Engineer: The target is a CzcE family metal-binding protein from an Oxalobacteraceae bacterium, possibly just one domain of it.

Its sequence is MAVDKETQALLSSRVKEPFGTTAPEAAAQRTITITPTTKYVNVERWEVVRFLVDGKSFTWNFYTLGTPIFEMAAIAPKDINVGKVVVYVQKPYFDPTLDS

The starting design, an 85-residue minibinder, is SRRRLIREAKRTLKEIRREPERRSKDLSQIYYLRRLAYRLSKSDPSKRAMYKRIIERLREIADLPPEDIDEAKAELKKVIKELEA

Folding the sequences together gives this model.
């Protein structure tokens, strides 16, 4: 037993969560409304976005591995039907590593 | 440089098709323009406000529905004209 349970859970969560993590609604930086005609959404890495879907919402932190492209259903709660909306994660324009 | 941003914006205007098979490339090109504009906003403080407006306008262009290709191109042309002024 080299690591405690909290540390092990955190490490396992980060390895298994390539698309980011849940986030509290208060942390949201903007809201994107999903309608039946919505085909895709654009977000930036490290952005916290609230998604509004037919009166329900969930908030997600796009602390992703790289800049993936994936179906929103992979991160949406099971009771929220996001259809086949595709998420495009982009590099943020202010990436601090570009300043070195 | 400003000249590079103008060149890349014109290339983007010519190449975008807003079709499913091009969507990832189109978005990457637009978001690359945003990164170039950000670097210019830091290296040219006298035009910082202009570059910050351009960064936001480019996000709005990327977020337009795919069927609004003519509007996306028109807005990108306006960005290019502002950069050339």
């Amino acid at each position: 037993m080299a690591v405690d349970k909290e540390t092990q859970a955190l490490l396992s969560s980060r390895v298994k969560e390539p698309f980011g993590t849940t986030a509290p609604e208060a942390a949201a930086q903007r809201t994107i409304t999903i309608t039946p005609t919505t085909k895709y959404v654009n977000v930036e890495r490290w952005e916290v976005v609230r998604f509004l879907v037919d009166g329900k919402s969930f908030t997600w932190n796009f602390y992703t591995l790289g800049t993936p492209i994936f179906e929103m259903a992979a991160i949406a709660p099971k009771d929220i039907n996001v259809g086949k909306v595709v998420v495009y994660v982009q590099k943020p324009y202010f990436d601090p590593t570009l300043d070195s | 440089s400003r000249r590079r941003l103008i060149r890349e914006a014109k290339r983007t205007l010519k190449e975008i098709r807003r079709e499913p098979e091009r969507r990832s490339k189109d978005l990457s090109q637009i978001y690359y323009l945003r990164r170039l504009a950000y670097r210019l906003s830091k290296s040219d403080p006298s035009k910082r406000a202009m570059y910050k407006r351009i960064i936001e306008r480019l996000r709005e262009i990327a977020d337009l529905p795919p069927e609004d290709i003519d509007e996306a191109k028109a807005e990108l042309k306006k960005v290019i004209k502002e950069l050339e002024a």

Where does it sit?

Analyst: Against target strands bearing R30, Y40, N42, E44, Y88 and Q90, and a loop that includes K91, Y93 and F94. All structures and effects here are computed predictions, not measurements. Each candidate is compared with the template, the best design up to that point.

Engineer: What does A62->G do in the binder's helix 3? The alanine's backbone hydrogen-bonds to target N42.

Analyst: Predicted affinity falls sharply, and no reliable complex emerges. Glycine keeps the bonding atoms, but its flexibility may loosen the helix that positions them.

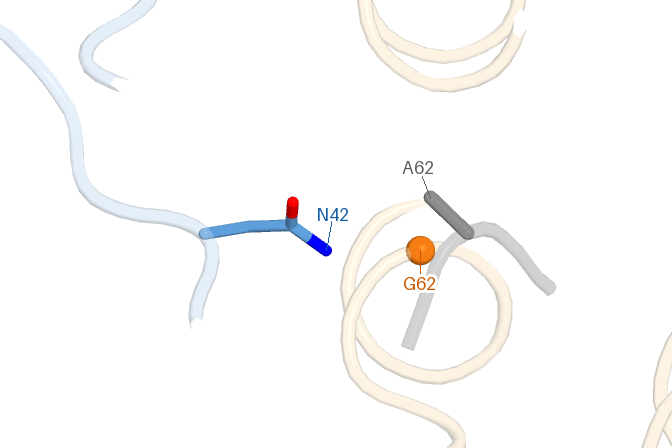
A62->G near target N42, with the old side chain gray, the new one orange and target residues blue. In every panel, a dashed line is a polar contact in that particular model; the text goes by what most predictions agree on, which may be fewer bonds.

Engineer: And R23->H + K52->E? Binder R23 lies in a loop against target Y40 and Y88, while K52 in helix 3 has no lasting target contact.

Analyst: The pair is expected to enhance affinity and becomes the template. H23 rests on the same tyrosines, E52 stays out of contact, and binder R18 and the L64 backbone gain hydrogen bonds to Y40. A compact ring may suit those aromatics, but neither mutation can be credited alone.

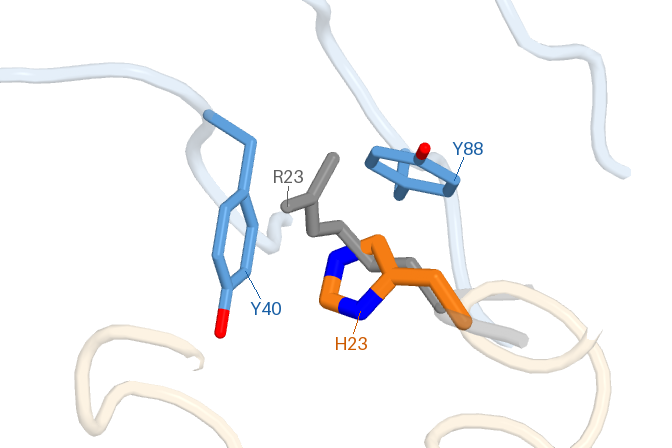
R23->H beside target Y40 and Y88.

Engineer: What about L27->Y + R39->E? The binder's loop leucine touches target Y40, N42 and Y88, and its helix 2 arginine touches L98.

Analyst: This candidate is predicted to weaken binding greatly, with no dependable placement. Tyrosine may crowd the site, or glutamate may be unwelcome near the target's acidic tail.

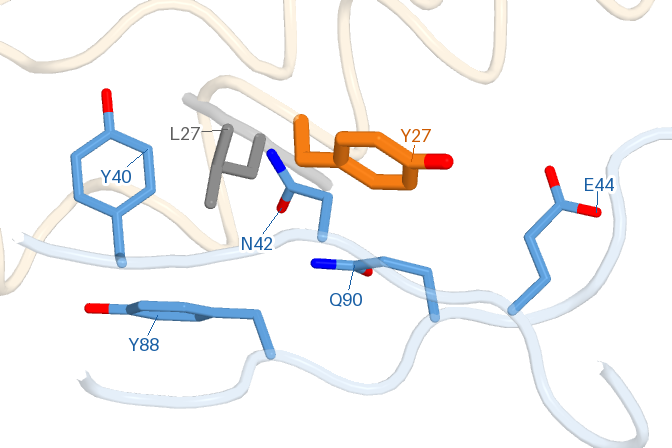
L27->Y among target Y40, N42, E44, Y88 and Q90.

Engineer: Take L27->R + R34->A, changing that leucine again. Binder R34, in helix 2, forms a salt bridge with target E44 and leans on Y93.

Analyst: Predicted affinity drops steeply, and the pose becomes uncertain. Alanine cannot make the salt bridge, while arginine puts a long, charged chain at 27. Either could be responsible.

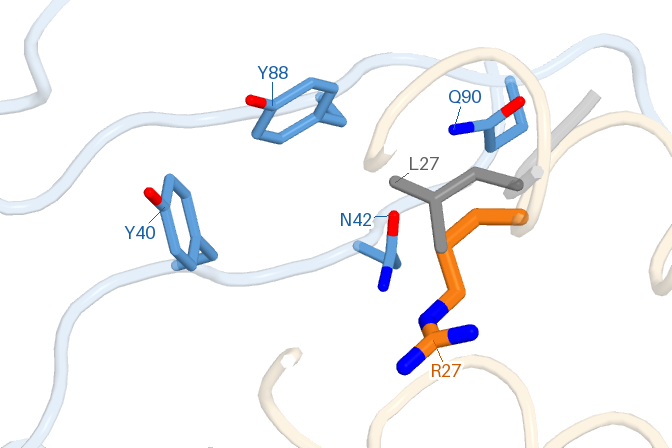
L27->R near target Y40, N42, Y88 and Q90.

Engineer: How does R39->Y + R59->H + D63->E fare? Binder R39 touches target L98. In helix 3, R59 sits near the like-charged target R30, and D63 hydrogen-bonds to N42.

Analyst: It is expected to reduce affinity severely, leaving no credible docking. Histidine could ease repulsion from R30, but any benefit may be outweighed by a rigid ring at 39 or a longer acid at 63.

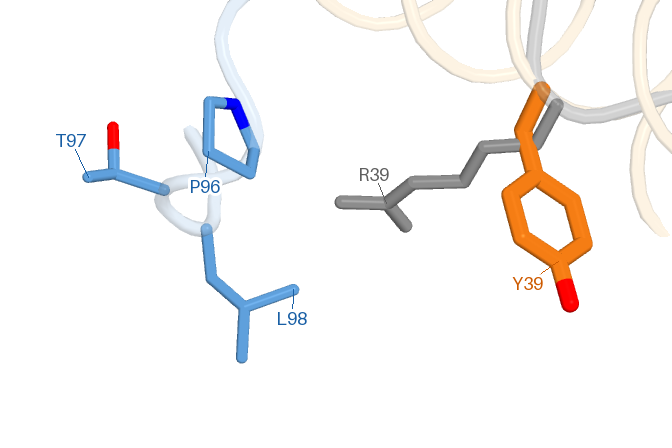
R39->Y overlaid on the template's pose, near target P96, T97 and L98.

Engineer: What happens with L27->A alone, shortening the side chain that meets target Y40, N42 and Y88?

Analyst: Predicted affinity rises, and the mutation joins the template. A27 nestles against N42 and hydrogen-bonds to it through the backbone. Binder K25 now meets Y40 and Y88, and D26 meets Y88, while H23 leaves both rings and R18 loses its bond to Y40. The smaller side chain probably lets the loop settle differently against the strands.

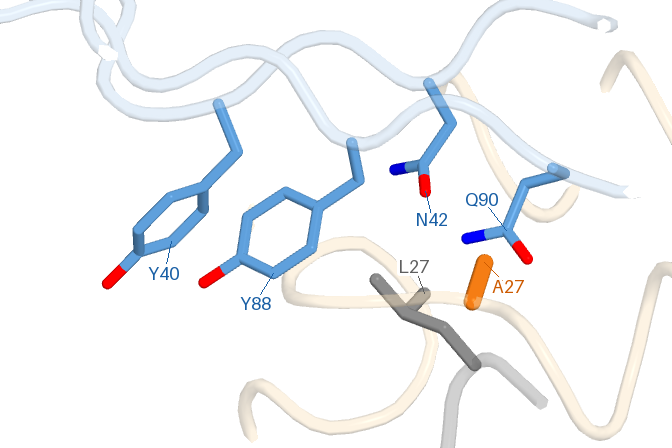
L27->A beside target Y40, N42, Y88 and Q90.

Engineer: Consider L64->A + K77->E, in a binder loop and helix 4. Neither residue has a persistent target contact in this template.

Analyst: Together they are predicted to weaken binding substantially. Neither replacement engages the target. Binder A62 and D63 bond to N42, and P66 reaches K39, but K25 and D26 come off the tyrosines. The effect is presumably indirect, perhaps through the binder's internal packing.

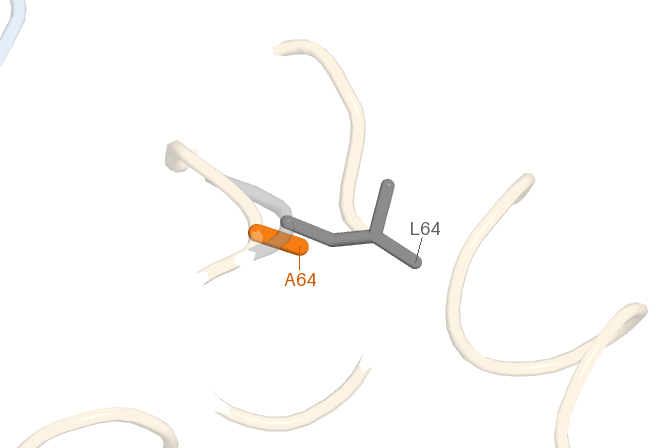
L64->A, with no target residue close enough to show.

Engineer: And D63->T? By now this binder aspartate forms a salt bridge with target R30.

Analyst: Predicted affinity falls. Threonine only grazes R30, and a new salt bridge between binder R35 and target D99 does not compensate. The negative charge likely matters, especially with the binder's positive R59 also near R30.

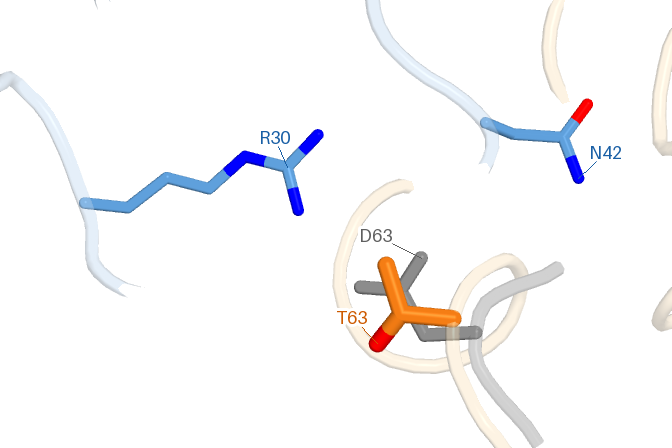
D63->T near target R30 and N42.

Engineer: What comes of R4->I + R35->I? Binder R4 in helix 1 is off the interface, whereas R35 in helix 2 lies along target K91, P92, Y93 and L98.

Analyst: A large loss of affinity is expected. I35 retains only Y93, and I4 stays out of contact. The binder shifts, with A62 and D63 bonding to N42 as K25 and D26 leave the tyrosines. Short, branched isoleucine probably cannot span the target loop as arginine does, though I4 may contribute.

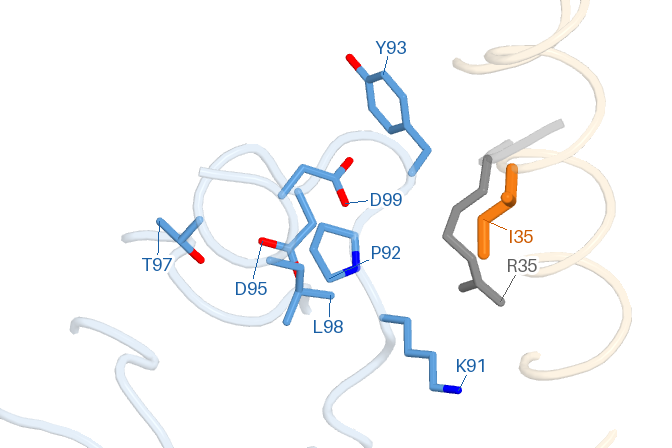
R35->I beside the target loop, including K91, P92, Y93 and L98.

Engineer: How about P20->E + L64->A + V79->L? The first two are in binder loops and the third in helix 4, none steadily touching the target.

Analyst: Predicted affinity falls a long way. E20 reaches target K39 and the A64 backbone bonds to Y40, while L79 makes no target contact. Meanwhile binder K25 loses Y40, and D26 loses Y88 and its hydrogen bond to Q90. The new contacts seem a poor trade for the old loop arrangement.

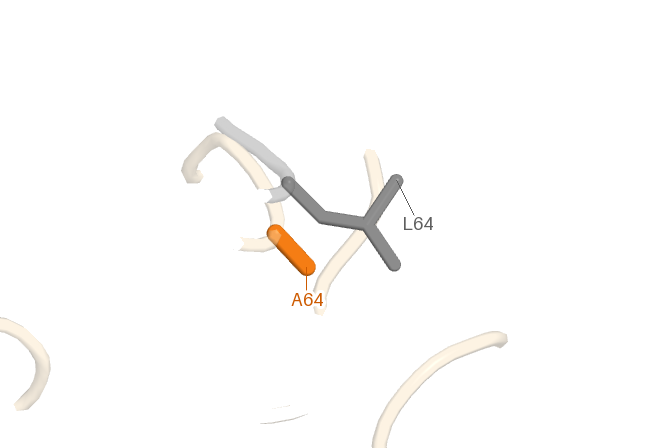
L64->A in this candidate, with no target residue near enough to draw.

Engineer: And P65->D + E71->K + E84->K? These lie in a binder loop and helix 4, also without steady target contacts.

Analyst: The trio is predicted to strengthen binding and is carried into the template. D65 just brushes target T37, neighbouring binder P66 gains contact with K39, and the lysines stay clear of the target. Replacing proline may let the loop adjust, but these modest changes neither explain the gain well nor single out a mutation.

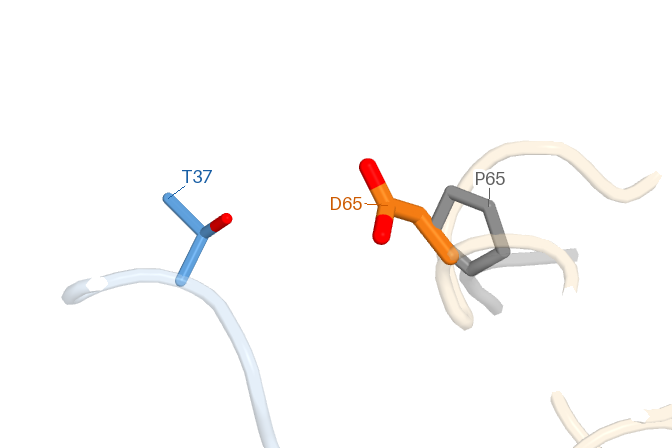
P65->D near target T37.

Engineer: What does S28->E + D44->N do? Binder S28 in helix 2 skims target Q90, and loop residue D44 has no regular partner on the target.

Analyst: It is expected to reduce affinity markedly. E28 still only skims Q90, and N44 gains nothing. Binder H23 and S24 move onto Y88, but S24 loses its backbone bond to N42, and E21 loses its salt bridge to K39 and hydrogen bond to Y40. The loop's rearrangement may be the cost, though its trigger is unclear.

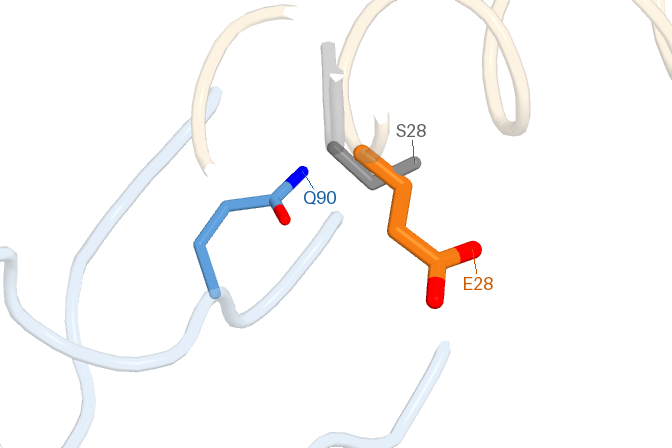
S28->E beside target Q90.

Engineer: What about S24->K, at the binder loop serine whose backbone bonds to target N42?

Analyst: Predicted affinity falls heavily. K24 bonds to the backbone of target T67 and touches I69 and Y88. Binder H23 engages Y40 and Y88, but E21 loses K39 and Y40, and K25 leaves Y40. The long side chain appears to draw the loop out of its favorable position.

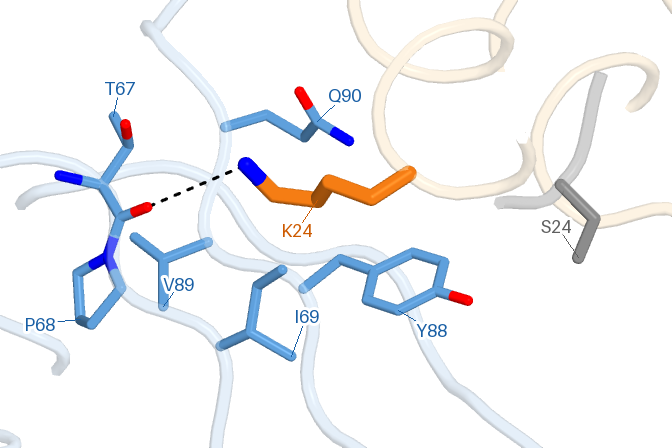
S24->K, with the old binder overlaid on the new pose, near target T67, I69 and Y88.

Engineer: And S24->K + S43->G + D63->T? Binder S24 bonds to target N42, S43 in helix 2 has no stable contact, and D63 pairs with R30.

Analyst: The combination is predicted to weaken binding drastically, and no trustworthy pose remains. K24 and T63 are each unfavorable alone, so their costs plausibly combine. The glycine's share is unknown.

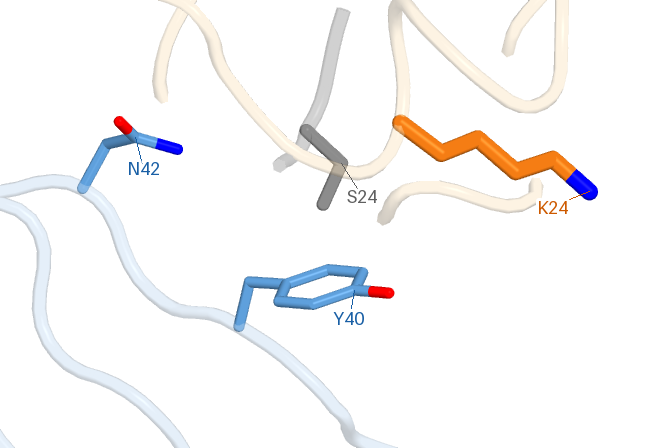
S24->K near target Y40 and N42.

Engineer: What does V79->L do by itself? This valine in the binder's helix 4 is away from the target.

Analyst: Predicted affinity declines sharply. L79 makes no target contact either, yet the binder shifts. H23 and S24 move onto the tyrosines, while E21 loses K39 and Y40 and S24 loses N42. A larger side chain may disturb packing between the helices, which could also help explain the earlier candidate containing it.

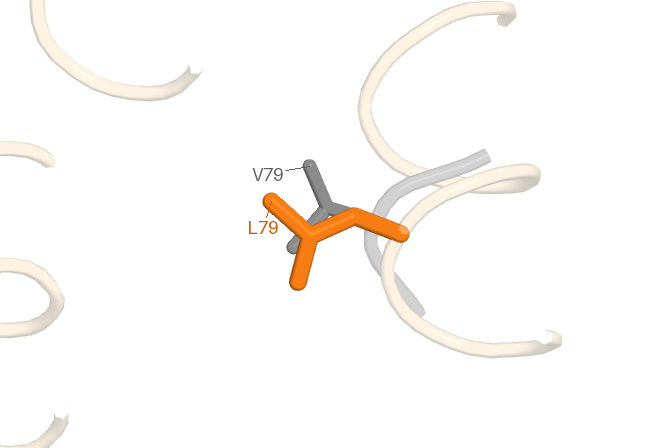
V79->L, with no target residue close enough to appear.

Engineer: How about A27->G + R34->Y + A62->T? Binder A27 bonds through its backbone to target N42, R34 pairs with E44 and touches Y93, and A62 lightly meets N42.

Analyst: This is expected to reduce affinity greatly, with no convincing complex. Tyrosine cannot replace the salt bridge, glycine may slacken the loop, and branched threonine suits helices poorly. Their effects cannot be separated.

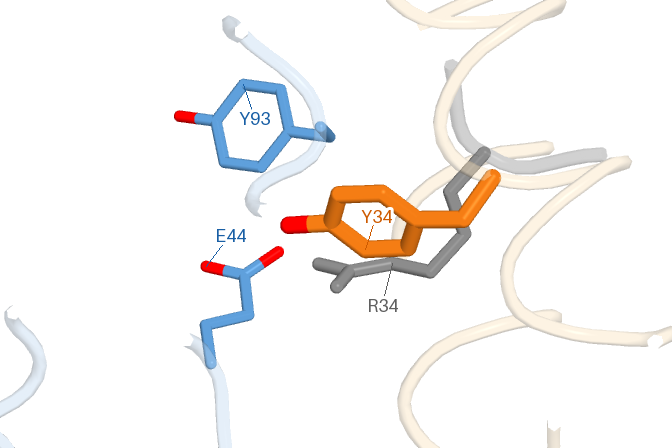
R34->Y overlaid on the template's pose, beside target E44 and Y93.

Engineer: Which design comes out best overall?

Analyst: The one carrying R23->H + L27->A + K52->E + P65->D + E71->K + E84->K. Its interface is confidently modelled, and its predicted affinity is far above the starting design's.

Its sequence is SRRRLIREAKRTLKEIRREPERHSKDASQIYYLRRLAYRLSKSDPSKRAMYERIIERLREIADLDPEDIDKAKAELKKVIKELKA

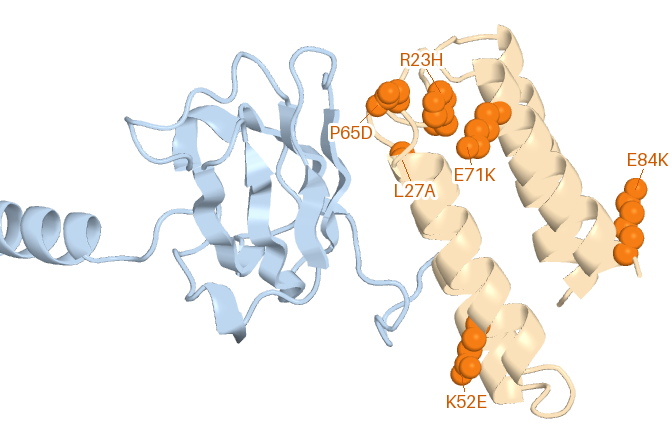
The final complex, with the target pale blue, the binder pale orange and side chains that differ from the start as orange spheres.

Engineer: So what does this target want from a binder?

Analyst: The predictions favor a loop fitted closely to the target's strands. Small residues at binder positions 24 and 27 present their backbones to N42, with alanine preferred over leucine at 27. Around them, acidic E21 pairs with target K39 and bonds to Y40, K25 lies on Y40 and Y88, and D26 bonds to Q90.

Binder helix 2 supplies long and aromatic side chains. R34 pairs with target E44, R35 stretches along K91 to Y93 and L98, Y31 covers N42, E44 and Q90, and Y38 meets Y93 and F94. Y32, L36 and R39 gather on L98. The support for these rests on modelled contacts and combined mutations, whereas a single mutation supports keeping aspartate at binder 63 opposite target R30.

The predictions disfavor lysine at 24, glycine at 62 and leucine at 79, and less certainly bulk at 27 or losing the arginines at 34 and 35. They also favor caution away from the interface, since a distant mutation can dislodge the loop from target K39, Y40 and N42.